The target was a DUF2203 family protein from Chloroflexota: MQLFSVEEARAMLPRVIPLLERLRDSFVSLRSARAIEATRRRASVADGHPVALPKATNEEDQALQQETLQECTALLTEWGIQLKDPERGLIDFPHEREGVVVLLCYQLGESELKYWHPIETGYAGRQPI

The starting binder was a nanobody of 123 residues: EVQLLESGGGEVQPGGSLRLSCAASGFDFSKAILSWYRQAPGKQREWVSTIISPRILLYAESVKGRFTISRDNAKNTLYLQMSSLRAEDTAVYYCAKDKERGLLPNLEDSLYWGQGTLVTVKP

In silico complex, binder last:
Amino acid sequence: MQLFSVEEARAMLPRVIPLLERLRDSFVSLRSARAIEATRRRASVADGHPVALPKATNEEDQALQQETLQECTALLTEWGIQLKDPERGLIDFPHEREGVVVLLCYQLGESELKYWHPIETGYAGRQPI
Amino acid sequence: EVQLLESGGGEVQPGGSLRLSCAASGFDFSKAILSWYRQAPGKQREWVSTIISPRILLYAESVKGRFTISRDNAKNTLYLQMSSLRAEDTAVYYCAKDKERGLLPNLEDSLYWGQGTLVTVKP
């Protein structure tokens, strides 16, 4: 497992943040499209008339977003960064603090990397670096 | 041997456009992670843009909507199309290639660099 110092993790953020934004946008788009389809199919069945959904454009867009999500996720893993919540853009960097492996924690919208937490507590146990 | 050679820099008026080119050789161009960086006089080198794949194009906030990164795999050439140029865009622009797909904290040691091309936006 790759370990990051605070300085190392902070140095990656300028490239990681735009990647993470792209990842979140792809995830949100896919989740939204699937929710709309499920709602329309349920309403269609309730009326007693099945409705064919337009597939060509939505399927191509969904495939593109799926490929993007997979590629962004794979890059984070390759970089040793743990993705915890794609919708919130929540990531962790493995770090050693006073002889113990902990996680430096960043969420999209935060101005810089400012928090860590024990592995076992997750986000809820965040403490200032 | 990795080689990166930038061209297309010059003087331009505010609001103008330029296209930078980076001729590349010595690696599998289509699979490389490629970037533009810039260094203004007296400042540290800063990240501008990265192309990872046709789907993943990343931009620094300061250049979003004004700059477009692209590559032509047949010509082994990376491009940066710059528009709506401002005085603060004046810098030497560098083409860069990640040495490995794994990211290293020290950018100087993790990248191959070109020689740079100067862009001057007149005040």
């Amino acid at each position: 497992m790759q370990l990051f110092s605070v300085e190392e993790a902070r140095a990656m953020l300028p490239r990681v943040i735009p990647l993470l934004e792209r990842l979140r946008d792809s995830f949100v788009s896919l989740r939204s499209a699937r929710a709309i389809e499920a709602t329309r199919r349920r309403a269609s069945v309730a009326d007693g008339h099945p409705v064919a959904l337009p597939k060509a454009t939505n399927e191509e867009d969904q495939a593109l977003q799926q490929e993007t999500l997979q590629e962004c996720t794979a890059l984070l893993t390759e970089w040793g960064i743990q993705l915890k919540d794609p919708e919130r853009g929540l990531i962790d960097f493995p770090h050693e603090r006073e002889g113990v492996v902990v996680l430096l924690c960043y969420q999209l919208g935060e101005s810089e990397l400012k928090y860590w937490h024990p592995i076992e507590t997750g986000y809820a146990g965040r403490q200032p670096i | 041997e990795v080689q990166l050679l930038e061209s297309g820099g010059g003087e331009v008026q505010p609001g103008g456009s330029l296209r930078l080119s980076c001729a590349a050789s010595g690696f599998d161009f289509s699979k490389a992670i490629l970037s533009w960086y810039r260094q203004a006089p007296g400042k540290q080198r800063e990240w501008v843009s990265t192309i990872i794949s046709p789907r993943i194009l990343l931009y620094a906030e300061s250049v979003k909507g004004r700059f477009t990164i692209s590559r032509d795999n047949a010509k082994n050439t990376l491009y940066l199309q710059m528009s709506s140029l401002r005085a603060e865009d004046t810098a030497v622009y560098y083409c860069a290639k990640d040495k490995e797909r794994g990211l290293l904290p020290n950018l100087e040691d993790s990248l191959y660099w070109g020689q740079g091309t100067l862009v001057t936006v007149k005040p």

The site was mostly helical. Target Pro14, Pro18, Leu19 and Leu75 offered nonpolar surface to binder Trp47 in the framework and Ile52 and Leu58 in CDR2. Target Glu67 and Glu71 paired with binder Arg55, and target Arg15 with Asp98 in CDR3. Numbering is sequential along each chain and follows no antibody scheme. All structures and binding changes here were computed, not measured. Each design was compared with the reference, the best binder up to that point.

For the variant combining Ile52→Arg in CDR2 with Arg101→Leu and Leu111→Trp in CDR3, predicted affinity declined sharply. In the reference, Ile52 rested against target Leu75, Arg101 formed a salt bridge with target Glu78, and Leu111 grazed target Arg15. The variant could not be placed reliably. A charge beside a leucine and a lost ion pair were both plausible costs, but neither was tested separately here.

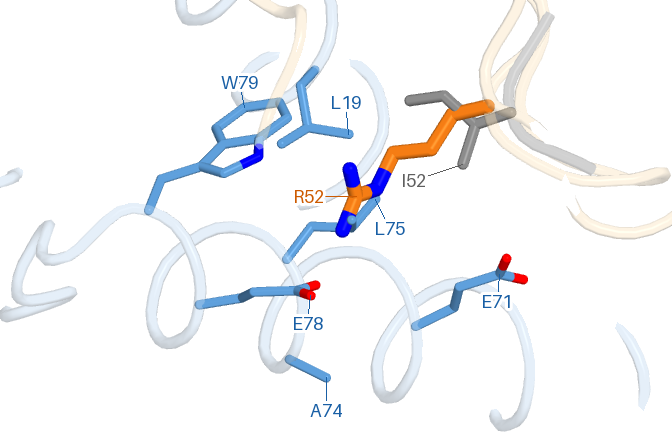
Ile52→Arg laid onto the earlier pose, with the old side chain gray, the new one orange, and target residues including Leu75 and Trp79 blue. The close-ups each come from a single predicted structure, whose polar contacts are dashed; the text goes by what most predictions agree on, which may be fewer bonds.

For Arg55→Asn in CDR2 with Leu103→Ser and Leu107→Ile in CDR3, computed binding was essentially unaltered. Asn55 gave up the salt bridges to target Glu67 and Glu71, but hydrogen-bonded to Glu67 and still lay against Leu64. Ser103 exchanged packing against target Met12 and Trp79 for a backbone hydrogen bond to Trp79, while residue 107 made no lasting contact in either form. The new bonds may have offset the losses, and the reference stayed.

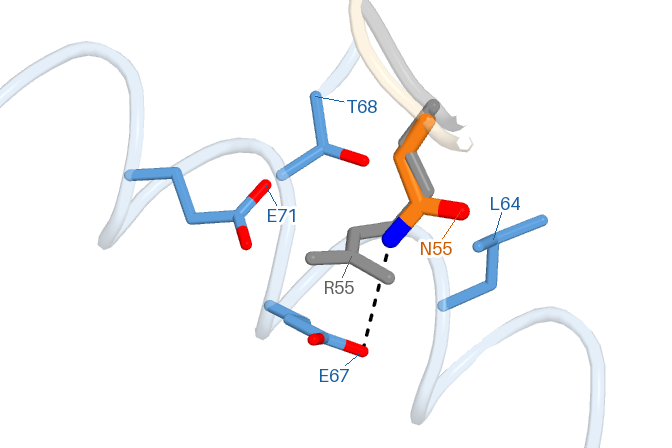
Arg55→Asn beside target Leu64, Glu67, Thr68 and Glu71.

Per the model, Arg101→Gly, Leu104→Gly and Pro105→Gly in CDR3 probably enhanced recognition of the target. Position 101 lost its hold on target Glu78 and Trp79, position 105 stopped packing against target Glu8, and the new glycines only brushed the surface. Binder Ile56 also shifted its packing from target Cys72 to Thr68. These contacts did not explain the gain, although a more flexible loop might have let the binder settle better. This design became the reference.

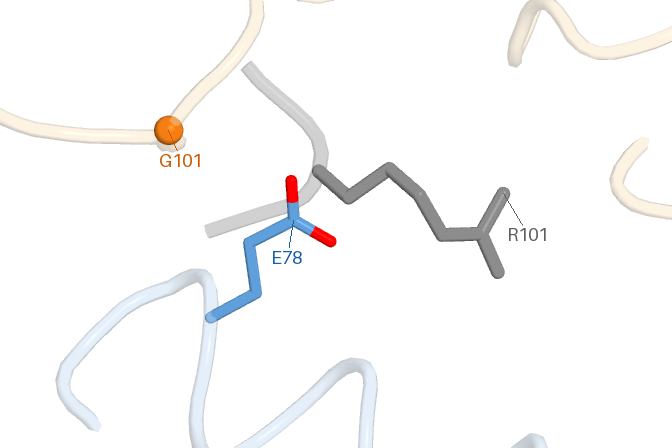
Arg101→Gly near target Glu78, with the old binder laid onto the new pose.

With Arg55→Asn, Asp98→Glu and Gly105→Ala, the complex was predicted to form much less readily. Asn55 lost target Glu67 and Glu71 and made only a backbone hydrogen bond to Arg22. Glu98 preserved the salt bridge to target Arg15, and Ala105 gained packing against target Phe4 and Glu8. The visible loss was at position 55, though the longer acid at 98 could also have strained the fit.

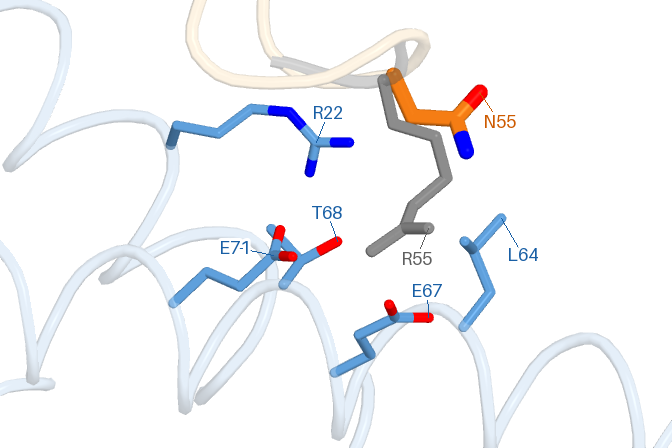
Arg55→Asn among target Arg22, Leu64, Glu67, Thr68 and Glu71.

Once the binder acquired Arg55→Lys, Asp98→Tyr and Gly104→Tyr, the complex was expected to be far less stable. No dependable structure emerged. Lysine retained the positive charge at 55, but Tyr98 could not replace the salt bridge to target Arg15, and Tyr104 put a large ring where glycine had just reached target Gln2. Any of the three could have contributed.

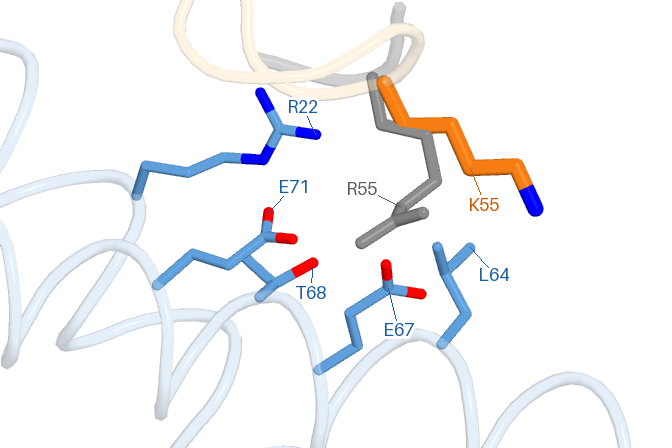
Arg55→Lys with target Arg22, Glu67, Glu71 and their neighbours.

The predicted effect on affinity of Ile52→Val, Leu58→Arg and Gly101→Lys was strongly detrimental. Ile52 had covered target Leu75, Leu58 had lain against target Pro18 and Leu19, and Gly101 had skimmed target Glu78. The variant's placement was uncertain, so its contacts were unknown. Shortening one hydrophobic side chain and putting a charge in place of another may have spoiled the match to this nonpolar surface.

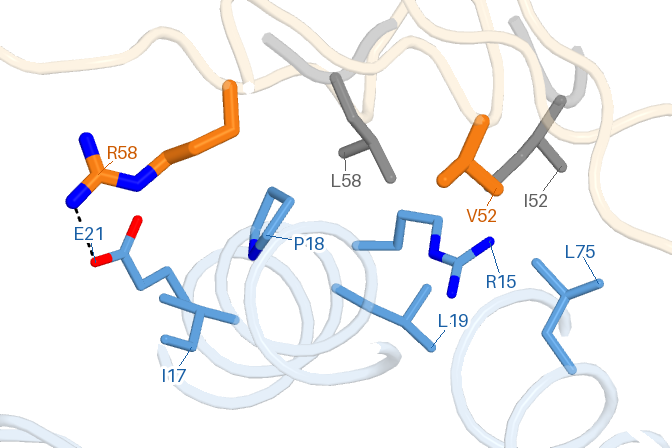
Leu58→Arg and Ile52→Val with target residues including Pro18, Leu19 and Leu75.

For the Gly105→Lys variant, predicted affinity held roughly steady. Glycine had lightly touched target Gln2 and Glu8, and lysine merely grazed Glu8, without forming a salt bridge. Opposite charges on an exposed surface often gain little from proximity, since water competes for both. The mutation was not kept.

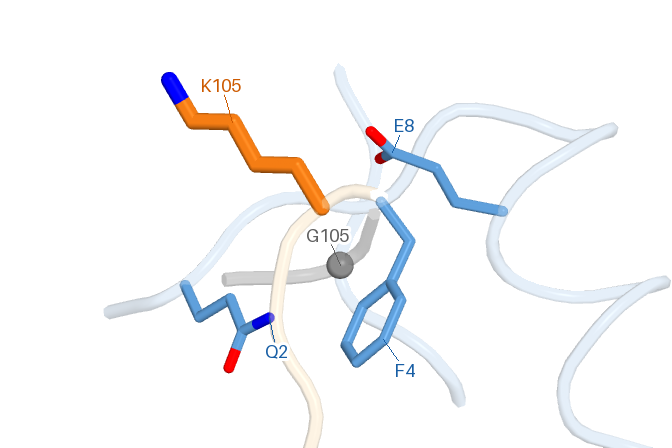
Gly105→Lys near target Gln2, Phe4 and Glu8.

Computed binding for the reversion Gly101→Arg was about unchanged, and the reference kept its glycine. In place of a faint contact with target Glu78, Arg101 made a backbone hydrogen bond to target Trp79, and binder Ile56 regained target Cys72. Because restoring arginine made so little difference, the earlier gain from three glycines probably owed more to positions 104 or 105.

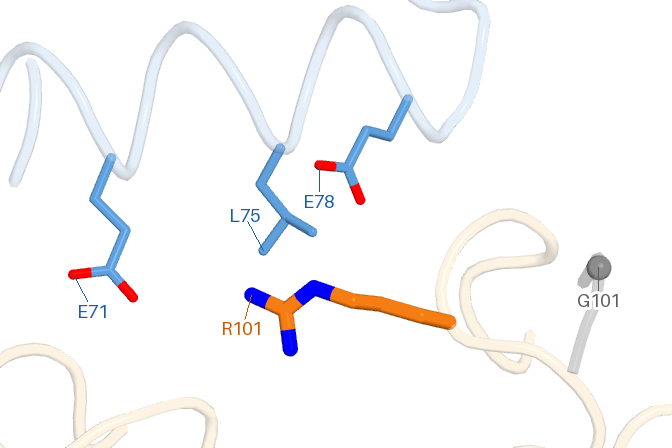
Gly101→Arg with target Glu71, Leu75 and Glu78, the old binder laid onto the new pose.

According to the model, Arg55→Asn, Gly102→Ala and Gly104→Phe probably impaired recognition. The binder sat differently: Asn55 left the target glutamates for a backbone hydrogen bond to Arg34. Ala102 packed against target Lys84 and Phe104 against target Thr73 and Leu83, whereas the glycines had brushed Glu78 and Gln2. The new packing apparently did not make up for leaving the original arrangement.

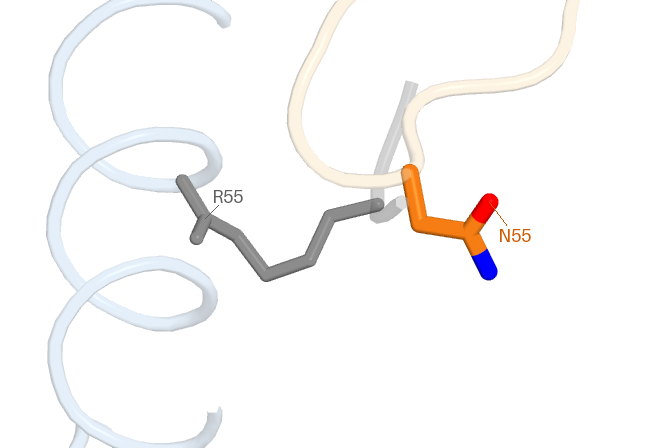
Arg55→Asn, with the old binder laid onto the new pose and no target residue near enough to draw.

When the binder underwent Leu103→Gly, its complex was predicted to form more readily. This CDR3 leucine had packed against target Met12 and Trp79 in the starting binder, but in the current reference it only grazed Gln2. Gly103 lay lightly against target Gln2, Glu78 and Trp79. Removing a largely idle side chain may have helped the loop fit the surface. The mutation was carried forward into a new reference.

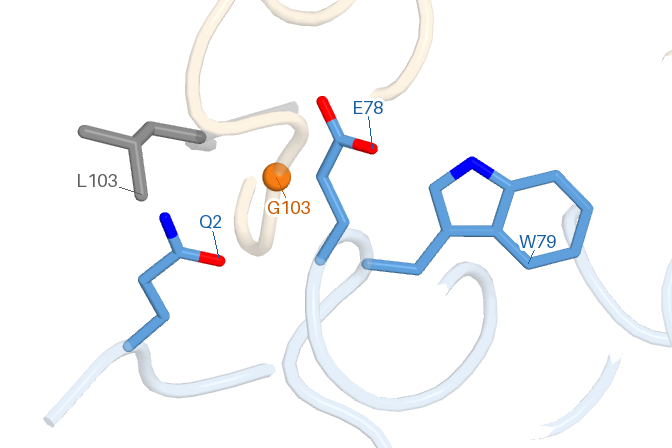
Leu103→Gly beside target Gln2, Glu78 and Trp79.

With Arg55→Asn alone, the modelled complex was far less stable. Arg55 had packed against target Leu64 and Glu67, formed salt bridges with Glu67 and Glu71, and made a backbone hydrogen bond to Arg22. Asn55 had only a glancing contact with target Gln70, and the binder changed position. This suggested that residue 55 helped anchor the current reference, although asparagine had been tolerated alongside other mutations in the starting binder.

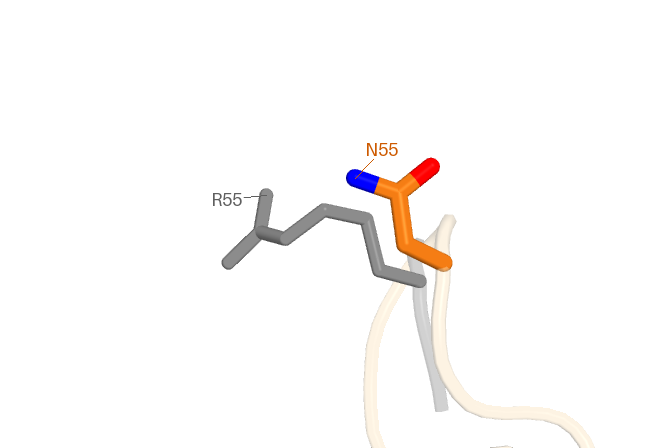
Arg55→Asn, with the old binder overlaid on the new pose and no target residue within drawing distance.

The expected effect of Ile52→Leu, Arg55→Asp and Gly104→Asp on affinity was severely detrimental. The binder again moved. Position 52 went from target Leu75 to Phe27, Asp55 met target Arg34, and position 104 traded a backbone hydrogen bond to target Gln2 for a faint contact with Glu120. Repulsion between Asp55 and target Glu67 and Glu71 was a reasonable explanation, though the mutations were not separated.

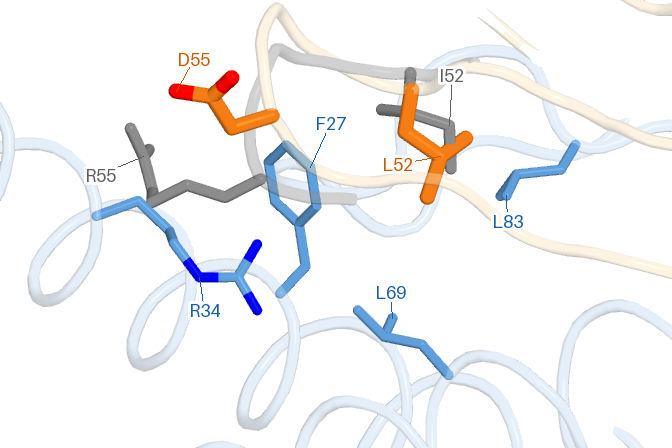
Arg55→Asp and Ile52→Leu with target Phe27, Arg34, Leu69 and Leu83, the old binder laid onto the new pose.

For the variant with Arg55→Asn, Gly101→Arg and Gly104→Leu, computed affinity fell steeply. Asn55 retained target Arg22 and Leu64 but lost both glutamates. Arg101 packed against target Glu78 and hydrogen-bonded to its backbone, while Leu104 exchanged the bond to target Gln2 for packing against Met12 and Trp79. The added CDR3 contacts seemingly could not rescue a mutation already predicted to be costly alone.

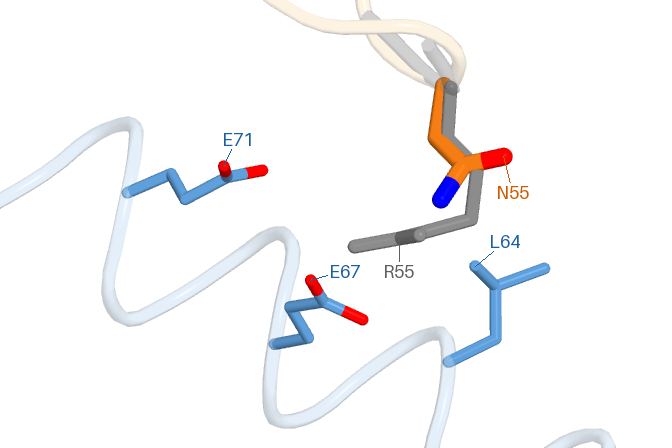
Arg55→Asn facing target Leu64, Glu67 and Glu71.

For Arg55→His, the calculation gave about the same binding, and arginine stayed in the reference. His55 lost both salt bridges yet preserved the packing against target Leu64 and Glu67 and the backbone hydrogen bond to Arg22. The ion pairs therefore appeared dispensable. Every tolerated residue at 55, including asparagine in the starting background, had touched target Glu67, so reaching that part of the helix may have mattered more than charge.

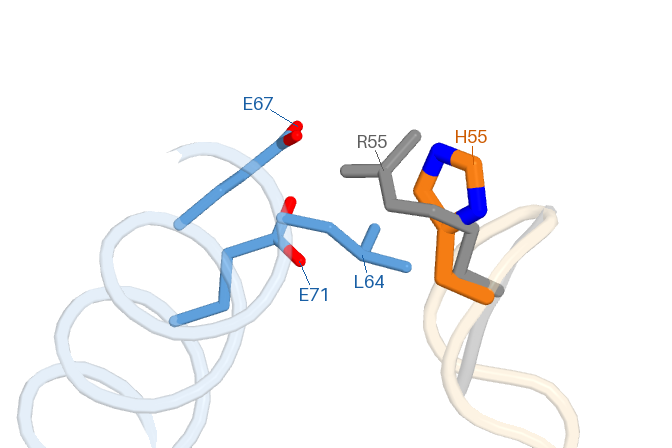
Arg55→His beside target Leu64, Glu67 and Glu71.

In the model, Ile52→Met, Ile56→Met and Leu58→Ile, all in CDR2, probably impaired recognition greatly. Met52 still covered target Leu75, but position 56 moved from target Thr68 and Glu71 to Arg22 and Cys72. Ile58 kept target Pro18 and lost Leu19, while binder Leu57 gained a backbone hydrogen bond to Arg22. All three replacements were hydrophobic, which suggested that side-chain shape mattered somewhere in this group.

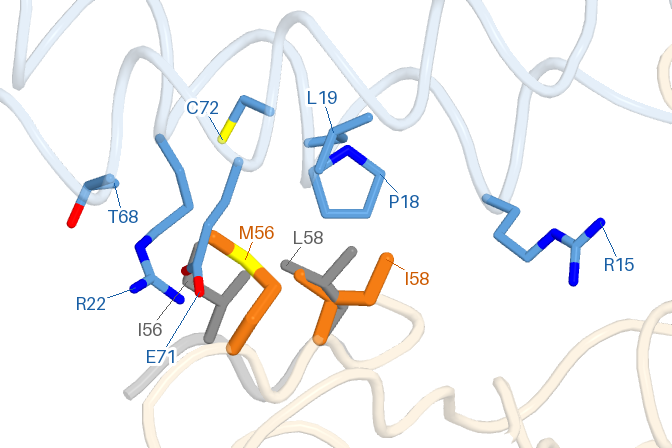
Ile56→Met and Leu58→Ile with target residues including Pro18, Leu19, Arg22 and Cys72.

After Arg55→Lys, Asp98→Gly and Gly102→Tyr, the complex was expected to form far less readily. No trustworthy arrangement was found. Gly98 lacked the carboxylate that had paired with target Arg15, at a position that had also hydrogen-bonded to target Trp79, and Tyr102 added bulk near target Glu78. Both designs that removed this acid also carried Lys55, so the two effects could not be told apart.

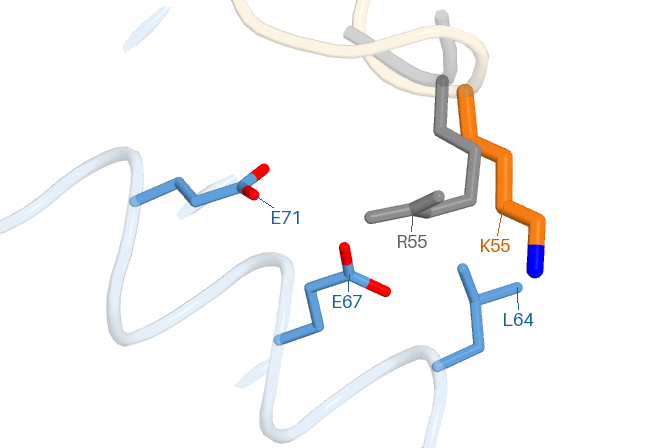
Arg55→Lys near target Leu64, Glu67 and Glu71.

The best design overall carried Arg101→Gly, Leu103→Gly, Leu104→Gly and Pro105→Gly. It had a confidently modelled interface and was predicted to bind far better than the starting nanobody: EVQLLESGGGEVQPGGSLRLSCAASGFDFSKAILSWYRQAPGKQREWVSTIISPRILLYAESVKGRFTISRDNAKNTLYLQMSSLRAEDTAVYYCAKDKEGGGGGNLEDSLYWGQGTLVTVKP

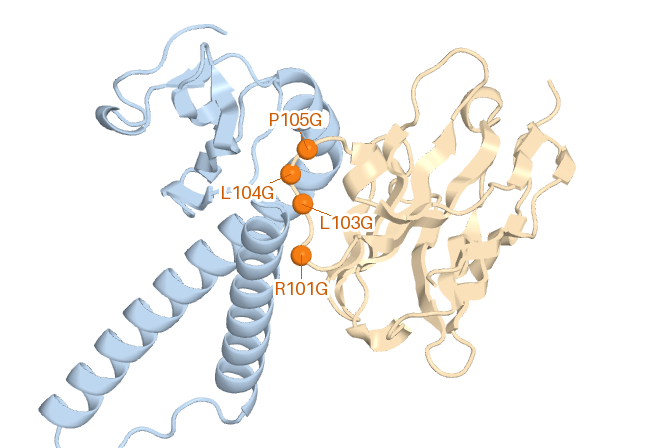
The whole final complex, with the target pale blue, the binder pale orange and the mutated positions as orange spheres.

The predictions favored a binder that met this target's helices through CDR2 and the nearby framework. Nonpolar side chains supplied much of the packing: binder Trp47 against target Pro14, Arg15 and Pro18, Ile33 and Ile52 against target Leu75, Ile56 against target Thr68 and Glu71, and Leu58 against target Pro18 and Leu19. Among the polar contacts, binder Ser53 bonded to target Glu71, and binder Ser35 and the acidic Asp98 held target Arg15. Several of these positions were never varied, so their importance rested on the modelled structure alone.

At binder position 55, the predictions favored arginine or histidine, both of which reached target Leu64 and Glu67. In CDR3 they favored a glycine-rich stretch, most clearly at 103, with Gly104 and Asn106 making backbone hydrogen bonds to target Gln2 and Glu8; arginine at 101 and lysine at 105 were tolerated. They disfavored asparagine at 55 once that loop was in place, as well as combinations that put an acid at 55, charged or reshaped the hydrophobic CDR2 residues, or replaced Asp98.